# Binding the acidic, aromatic flank of RuvC

The surface covered by this binder was a patch of strand, loop and helix where acidic side chains surrounded an exposed phenylalanine. It belonged to the crossover junction endodeoxyribonuclease RuvC from Bacteroidales, and the binder was a helical miniprotein of 66 residues.

Target sequence: MREERIILGVDPGTSVMGYGLIRISEGNPFLLKMEVFKLNKSESHYKRLLHIFNKILELIDEFFPNELAIESPFLGQNVQSMLKLGRVQGVVIAAAMSRSISVYEYTPLKIKMAVTGNGRASKEQVAGILRNYLRLSKDRTQLDEYLSLDATDGLATALCHFFQGPCPVSETRYVSWKDFLKRNTKKIRK

Starting binder: SDEETRLRKKQVAELVAEMKSKGLSKQEQIAELESMGRFVIAEGGPDAEQKLQVLREAIAAIRAAN

The two are predicted to dock like this:
């Protein structure tokens, strides 16, 4: 019998961490939550790392994800920013591993390709596609919560994992979320 | 209420004892309870939060045991 599967997607950050949770049921993704975790800028970097660690454990304990997908850092930032983001990524991974959660990394290019079918898509194009999905399948309360660009980055990472990783309910893989929507619009409305 | 808390604690203790009786490792016991949690999330319903709280407390208890 096929188990219920929950994916936690994380877009790491030193001031804001975006995250999204999806459940996979009969090969279809359903949004559970998407949000930003804002960090207190008056606190030290090290205290913010601890808060990130605890937030990941809290999400794991609340939603029971099988898998965590995380965006990997991409070259093109200054060295200090990259080092700080690397620490955040390490803390998220460590929290997941402490709960025996499988961890998967995705580049920004892979995430953009999975959501839009275009590896060069802008952040706004990624968000636009995700918002269109949310408008078609969500009540007004959830829509108001998910208007942040930062929150959509976490969801995009989770959806990337759904499309790029193992798919136990189907041997046929979709090439992107956009492709999935075109094929399955009625299923998504549930 | 005090009665709801007492019932929940009883349910947690019974569930922990059942998991330990199965001859499963600590990690396997936790994985079983997490699988139950995912099922409860998928079904939803008026009792879902109560069920999830029992599961979370049982997992926490198993993690704390040596």
């Amino acid at each position: 019998m096929r188990e219920e599967r929950i994916i936690l997607g994380v877009d790491p950050g030193t001031s804001v961490m975006g995250y999204g949770l999806i459940r996979i049921s009969e090969g279809n993704p359903f949004l559970l939550k998407m949000e930003v975790f804002k960090l207190n800028k008056s606190e030290s970097h090290y205290k913010r790392l601890l808060h990130i660690f605890n937030k990941i454990l809290e999400l794991i304990d609340e939603f029971f994800p099988n898998e965590l997908a995380i965006e990997s850092p991409f070259l093109g930032q200054n060295v200090q920013s990259m080092l700080k983001l690397g620490r955040v990524q390490g803390v998220v991974i460590a929290a997941a591993m402490s709960r025996s959660i499988s961890v998967y990394e995705y580049t920004p290019l892979k995430i953009k390709m999975a959501v839009t079918g275009n590896g060069r898509a802008s952040k706004e194009q990624v968000a636009g596609i995700l918002r269109n999905y949310l408008r078609l399948s969500k009540d007004r309360t959830q829509l108001d919560e998910y208007l942040s660009l930062d929150a959509t980055d976490g969801l995009a990472t989770a959806l990337c994992h759904f499309f790029q990783g193992p798919c136990p309910v189907s041997e046929t893989r979709y090439v992107s979320w956009k492709d999935f929507l075109k094929r399955n619009t009625k299923k998504i409305r549930k | 209420s005090d009665e709801e808390t007492r019932l929940r604690k009883k349910q947690v203790a019974e569930l922990v004892a059942e998991m330990k009786s199965k001859g499963l490792s600590k990690q396997e016991q936790i994985a079983e309870l997490e699988s139950m949690g995912r099922f409860v999330i998928a079904e939803g319903g008026p009792d879902a939060e109560q069920k999830l709280q029992v599961l979370r407390e049982a997992i926490a208890a198993i993690r704390a045991a040596n």

The binder's second helix lay across the target's Glu4, Ile6, Leu32, Phe63 and Phe64, while its third met Asp61, Glu62, Phe64 and Arg99. Every complex here was modelled and every binding outcome predicted, with nothing measured. Each round mutated the best design so far, called the reference, and was compared with it.

## The second helix and its neighbours

Round 1 changed the binder's glutamate 34 to glutamine, at a second-helix position that rested against the target's Phe64. For this binder, the mutation was predicted to help binding, and it entered the reference. Gln34 kept that contact, and the binder's Arg56 gained one with the target's Asp61. Shedding a negative charge while keeping the shape probably suited this acidic neighbourhood.

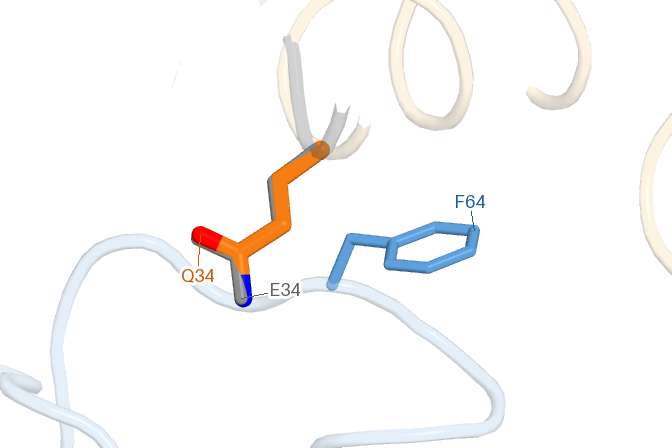
Glutamate 34 to glutamine beside the target's Phe64, with the old side chain gray, the new one orange and target residues blue. Each close-up shows one of several predicted models, with close polar atoms joined by dashes; the text goes by what most predictions agree on, which may be fewer bonds.

Round 2 paired alanine 42 to tyrosine with isoleucine 59 to leucine. Ala42 had touched the target's Glu4 and Arg23, and Ile59, on the third helix, its Phe64. The short version: likely much worse binding. Both new residues kept those partners, but the binder shifted and its Arg56 lost packing against the target's Glu62 and Phe64. The bulky tyrosine may have displaced the helix, although the leucine could share the blame.

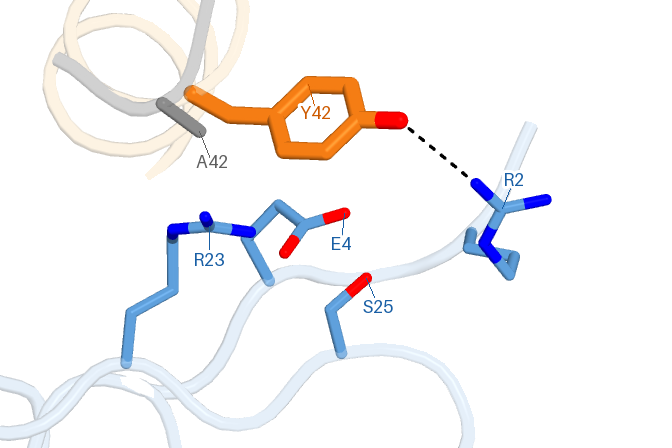
Alanine 42 to tyrosine near the target's Glu4 and Arg23, with the old binder laid onto the new pose.

Round 3 changed arginine 38 to alanine and isoleucine 41 to phenylalanine. Arg38 had hydrogen-bonded to the target's backbone at Glu4 and Phe64 and lain against Ile6 and Asn66, while Ile41 met the target's Ile6, Leu32 and Phe63. Given these mutations, the model expected greatly diminished binding. It found no reliable placement for the binder. Alanine cannot make those side-chain hydrogen bonds, and phenylalanine may have crowded the hydrophobic patch, but the effects were not separated.

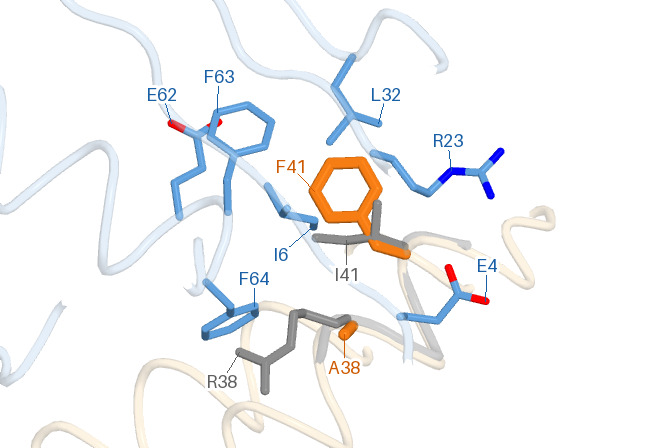
Arginine 38 to alanine and isoleucine 41 to phenylalanine, laid onto the earlier pose near the target's Glu4, Ile6, Leu32, Phe63 and Phe64.

Round 4 combined methionine 36 to isoleucine with phenylalanine 39 to lysine. Met36 had no lasting contact with the target, and Phe39 leaned on its Glu4. The pair was a predicted gain for binding, and both joined Gln34 in the reference. Ile36 remained off the interface, Lys39 only grazed Glu4, and the binder's Arg56 and Leu52 lost their contacts with the target's Asp61 and Phe64, respectively. The contacts therefore did not explain the gain. Lysine may suit an acidic loop better than phenylalanine, but neither mutation was tested alone.

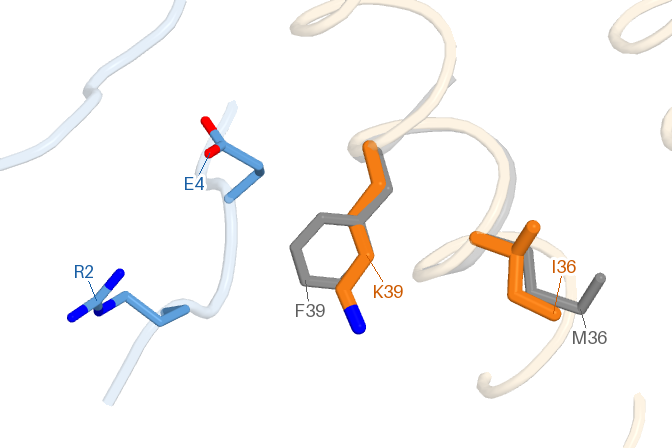
Phenylalanine 39 to lysine and methionine 36 to isoleucine, with the target's Arg2 and Glu4.

## Around the target's Phe64 and Asp61

Round 5 changed glutamine 34, still resting on the target's Phe64, to histidine. In the model, this appeared strongly detrimental to binding. His34 reached the target's Ile60, Asp61, Phe64 and Arg99, hydrogen-bonding to Asp61. However, the binder moved, and its Arg38 lost its hold on the target's Glu4 and Ile6. The ring seemed to win local contacts at the expense of more valuable ones.

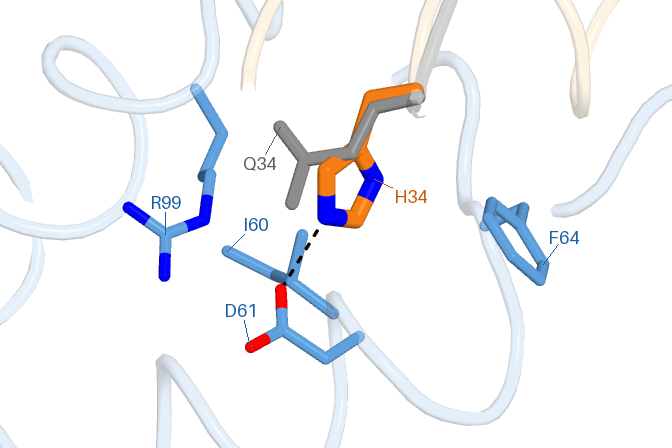
Glutamine 34 to histidine among the target's Ile60, Asp61, Phe64 and Arg99, with the old binder laid onto the new pose.

Round 6 changed leucine 52 to isoleucine and arginine 63 to leucine, both on the third helix. Leu52 had brushed the target's Phe64. Arg63 had formed a salt bridge with the target's Asp61 and lain against its Arg99, despite their like charges. For this binder, the pair was predicted to hinder binding. Ile52 settled against Phe64, but Leu63 hardly reached Arg99, and the binder's Arg56 lost its hydrogen bond to the target's Glu62. Losing these polar links plausibly outweighed the added packing.

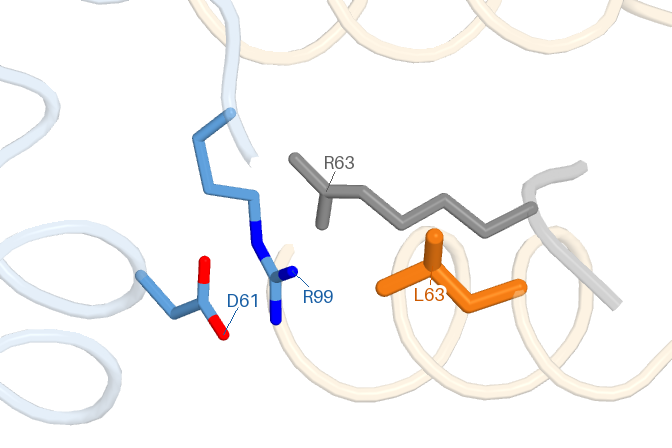
Arginine 63 to leucine opposite the target's Asp61 and Arg99.

## The loop around the target's Glu4

Round 7 changed arginine 38 to tyrosine. In this reference, the arginine made a salt bridge with the target's Glu3 as well as its backbone hydrogen bonds to Glu4 and Phe64. In short, binding was likely much worse. The model could not place the variant with confidence. This lone mutation showed how much depended on Arg38, presumably because a rigid, neutral ring cannot replace a flexible, charged side chain with several hydrogen-bond donors.

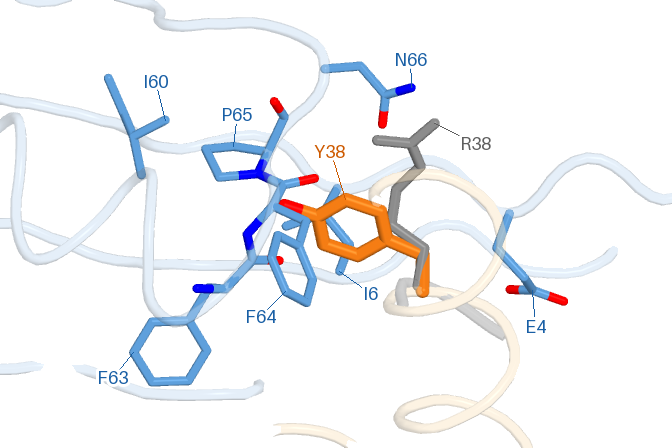
Arginine 38 to tyrosine, laid onto the earlier pose near the target's Glu4, Ile6, Phe64 and Asn66.

Round 8 joined lysine 39 to leucine with alanine 42 to threonine. Lys39 had skimmed the target's Glu4, and Ala42 had touched its Glu4 and Arg23. Given this pair, the model expected diminished binding. Leu39 lay against the target's Met1 and Glu4, while Thr42 kept Glu4 but lost Arg23. The cause could have been the missing positive charge, a larger residue at 42, or both.

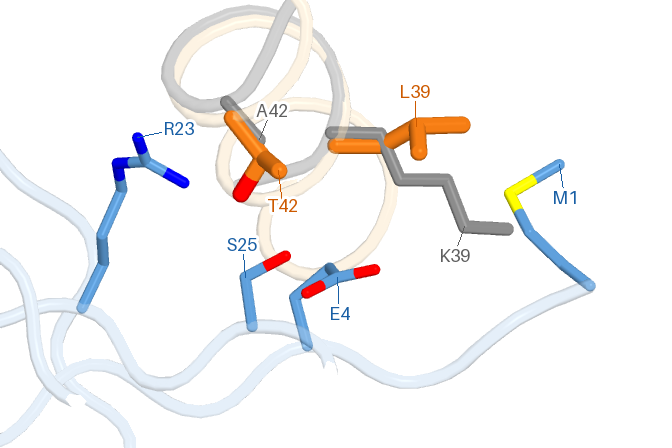
Alanine 42 to threonine and lysine 39 to leucine, with the target's Met1, Glu4, Arg23 and Ser25.

## The binder's interface arginines

Round 9 changed arginine 56 to asparagine and arginine 63 to methionine. Arg56 had hydrogen-bonded to the backbone of the target's Glu62 and rested on Glu62 and Phe64, while Arg63 paired with its Asp61. The combination was a large predicted loss for binding. The binder adopted a different pose, with Asn56 bonding to the target's backbone at Gly76 and Gln77 and Met63 making no stable contact. Removing both arginines probably left the third helix too little to hold it in place.

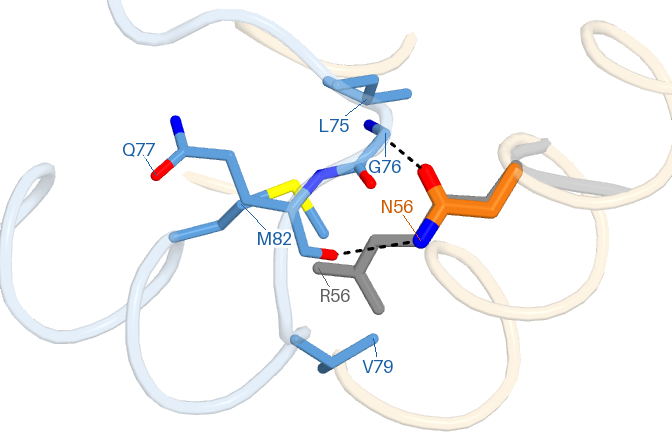
Arginine 56 to asparagine near the target's Gly76 and Gln77, with the old binder laid onto the new pose.

Round 10 changed only arginine 63, the partner of the target's Asp61, to glutamine. This appeared highly detrimental to predicted binding. Gln63 just brushed the target's Ser98 and Arg99, and the salt bridge was gone. A new hydrogen bond from the binder's Arg56 to the Asp61 backbone did not compensate. The charge pair was evidently worth more than any relief from repulsion by Arg99.

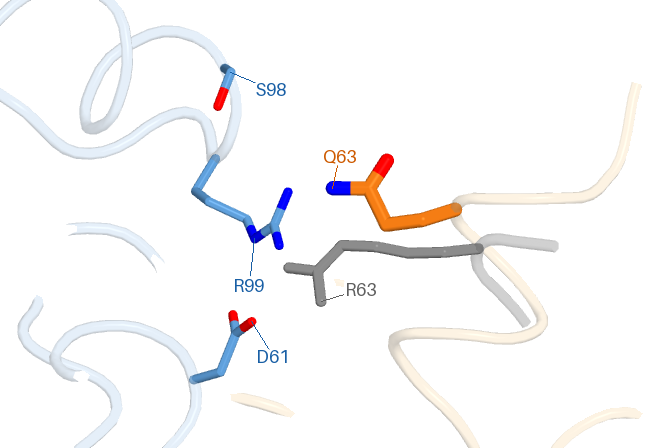
Arginine 63 to glutamine near the target's Asp61, Ser98 and Arg99.

Round 11 combined arginine 38 to threonine with arginine 63 to methionine, replacing the salt-bridge partners of the target's Glu3 and Asp61. For this binder, the pair was predicted to hinder binding severely. No dependable pose emerged, probably because neither neutral side chain could stand in for the lost charge pairs.

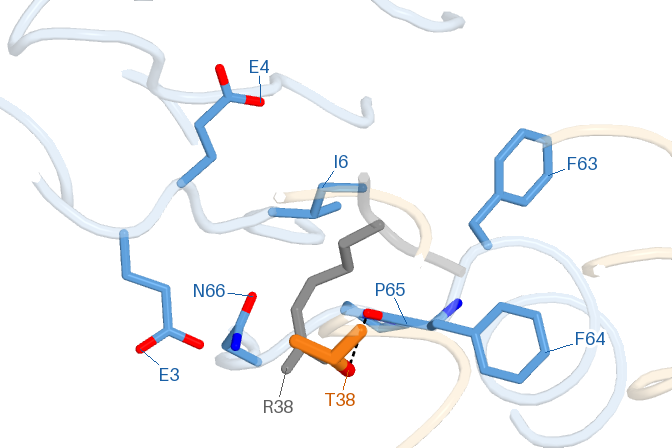
Arginine 38 to threonine, with the target's Glu3, Glu4, Ile6, Phe64 and Asn66.

Round 12 changed the same two salt-bridging residues, arginine 38 to tyrosine and arginine 63 to lysine. The short version: likely far worse binding. The binder's position was again uncertain. Lysine retains a positive charge, but Tyr38 alone had already unsettled the complex, so this round could not show whether lysine would serve at 63.

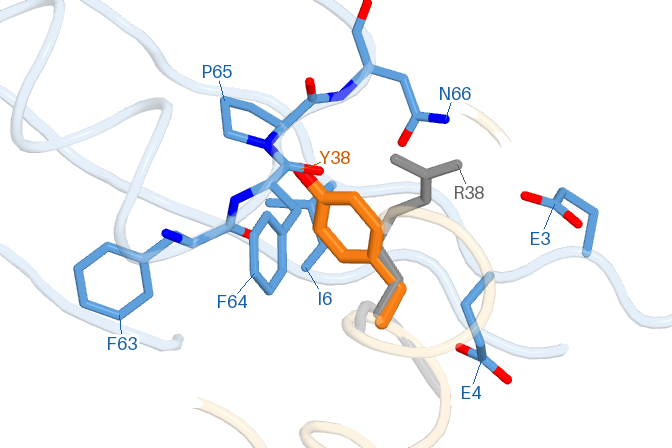
Arginine 38 to tyrosine, laid onto the earlier pose beside the target's Glu3, Glu4, Ile6 and Phe64.

Round 13 changed arginine 63, which met the target's Asp61 and Arg99, to tryptophan. Given this mutation, the model expected sharply diminished binding. Trp63 lay against Arg99, as aromatic rings often do with arginine, but offered Asp61 no charge. As with glutamine, the missing salt bridge was the likely cost.

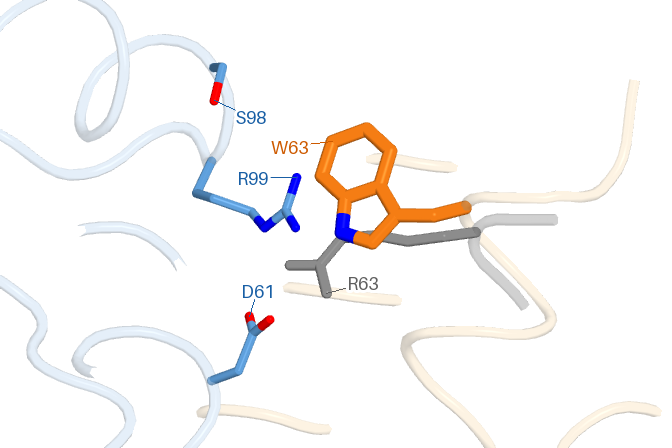
Arginine 63 to tryptophan near the target's Asp61, Ser98 and Arg99.

Round 14 paired arginine 56 to asparagine with arginine 63 to tryptophan, at the positions that held the target's Glu62 and Asp61. This was a heavy loss for predicted binding. The model settled on no trustworthy pose. Since Trp63 alone had still docked, Arg56 probably supplied support that the shorter asparagine could not.

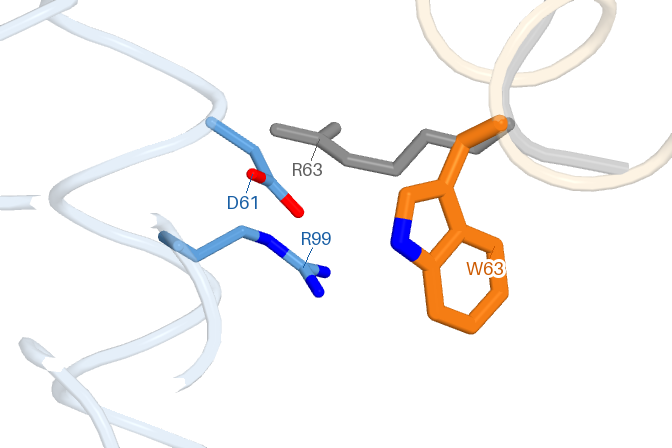
Arginine 63 to tryptophan, laid onto the earlier pose opposite the target's Asp61 and Arg99.

## The rim and centre of the interface

Round 15 changed lysine 9 to arginine and glutamine 27 to glutamate. Lys9, on the first helix, had no steady partner on the target, and Gln27, on the second, grazed its Ser100. The pair appeared detrimental to binding in the model. Neither new residue held a contact, yet the pose shifted. Extra negative charge might be unwelcome near this acidic surface, but the contacts gave no clear explanation.

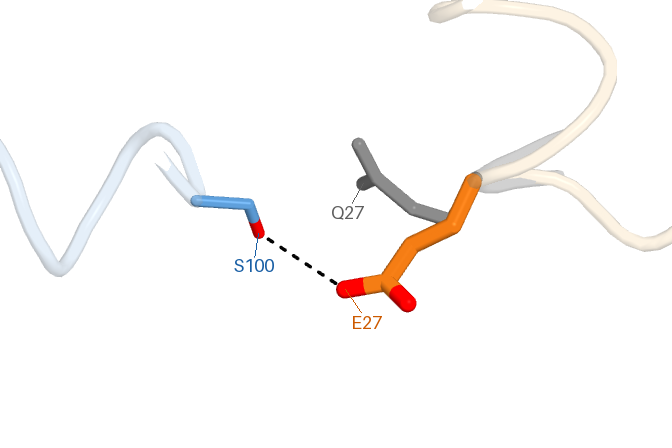
Glutamine 27 to glutamate near the target's Ser100.

Round 16 combined glycine 37 to phenylalanine with arginine 38 to methionine. Gly37 had lightly touched the target's Phe64, and Arg38 had bound its Glu3, Glu4 and Phe64. For this binder, the mutations were predicted to hinder binding greatly. No convincing pose was found. Methionine offers length without arginine's charge or hydrogen-bond donors, and the new ring may also have collided with Phe64.

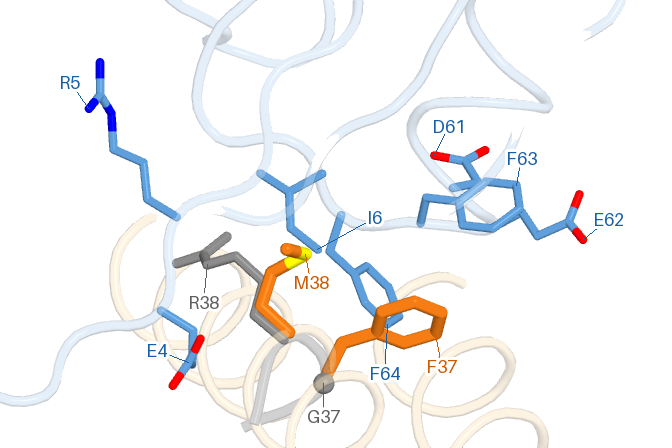
Arginine 38 to methionine and glycine 37 to phenylalanine, laid onto the earlier pose near the target's Glu4, Ile6, Phe63 and Phe64.

## What this surface wants

The best design was the reference from round 4, carrying glutamate 34 to glutamine, methionine 36 to isoleucine and phenylalanine 39 to lysine. Its interface was confidently modelled, and its predicted binding was far better than that of the starting binder.

Final binder: SDEETRLRKKQVAELVAEMKSKGLSKQEQIAELQSIGRKVIAEGGPDAEQKLQVLREAIAAIRAAN

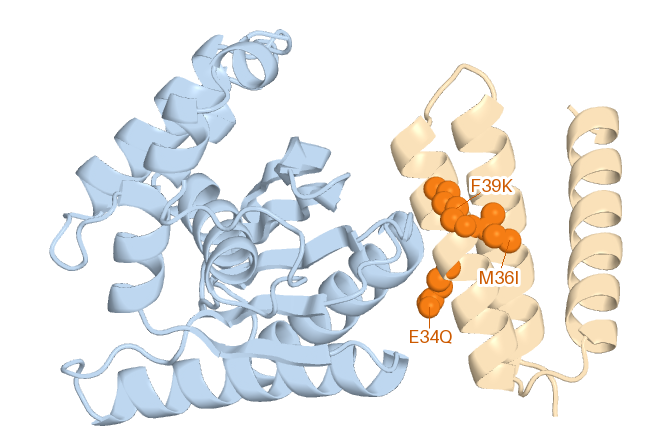
The whole final complex, with the target pale blue, the binder pale orange and side chains that differ from the start as orange spheres.

The predictions favored arginine at binder position 38, reaching the target's Glu3 and the backbone of Glu4 and Phe64, and at 63, pairing with its Asp61. Single mutations supported both. Arg56, bonded to the backbone of the target's Glu62, also seemed important, though it was never changed alone.

Around these, the favored design placed Ile41 on the target's Ile6, Leu32 and Phe63, and Ile59 and a neutral Gln34 on its Phe64. Ser35 hydrogen-bonded to the target's Glu3. Small residues at binder positions 37 and 42, and Ile36 with Lys39, were preferred only on the evidence of paired mutations.

The predictions argued against neutral replacements for the interface arginines, glutamate or histidine at 34 and, less certainly, added bulk along the second helix. New contacts were no advantage when they came at the cost of the arginines' hold on the target.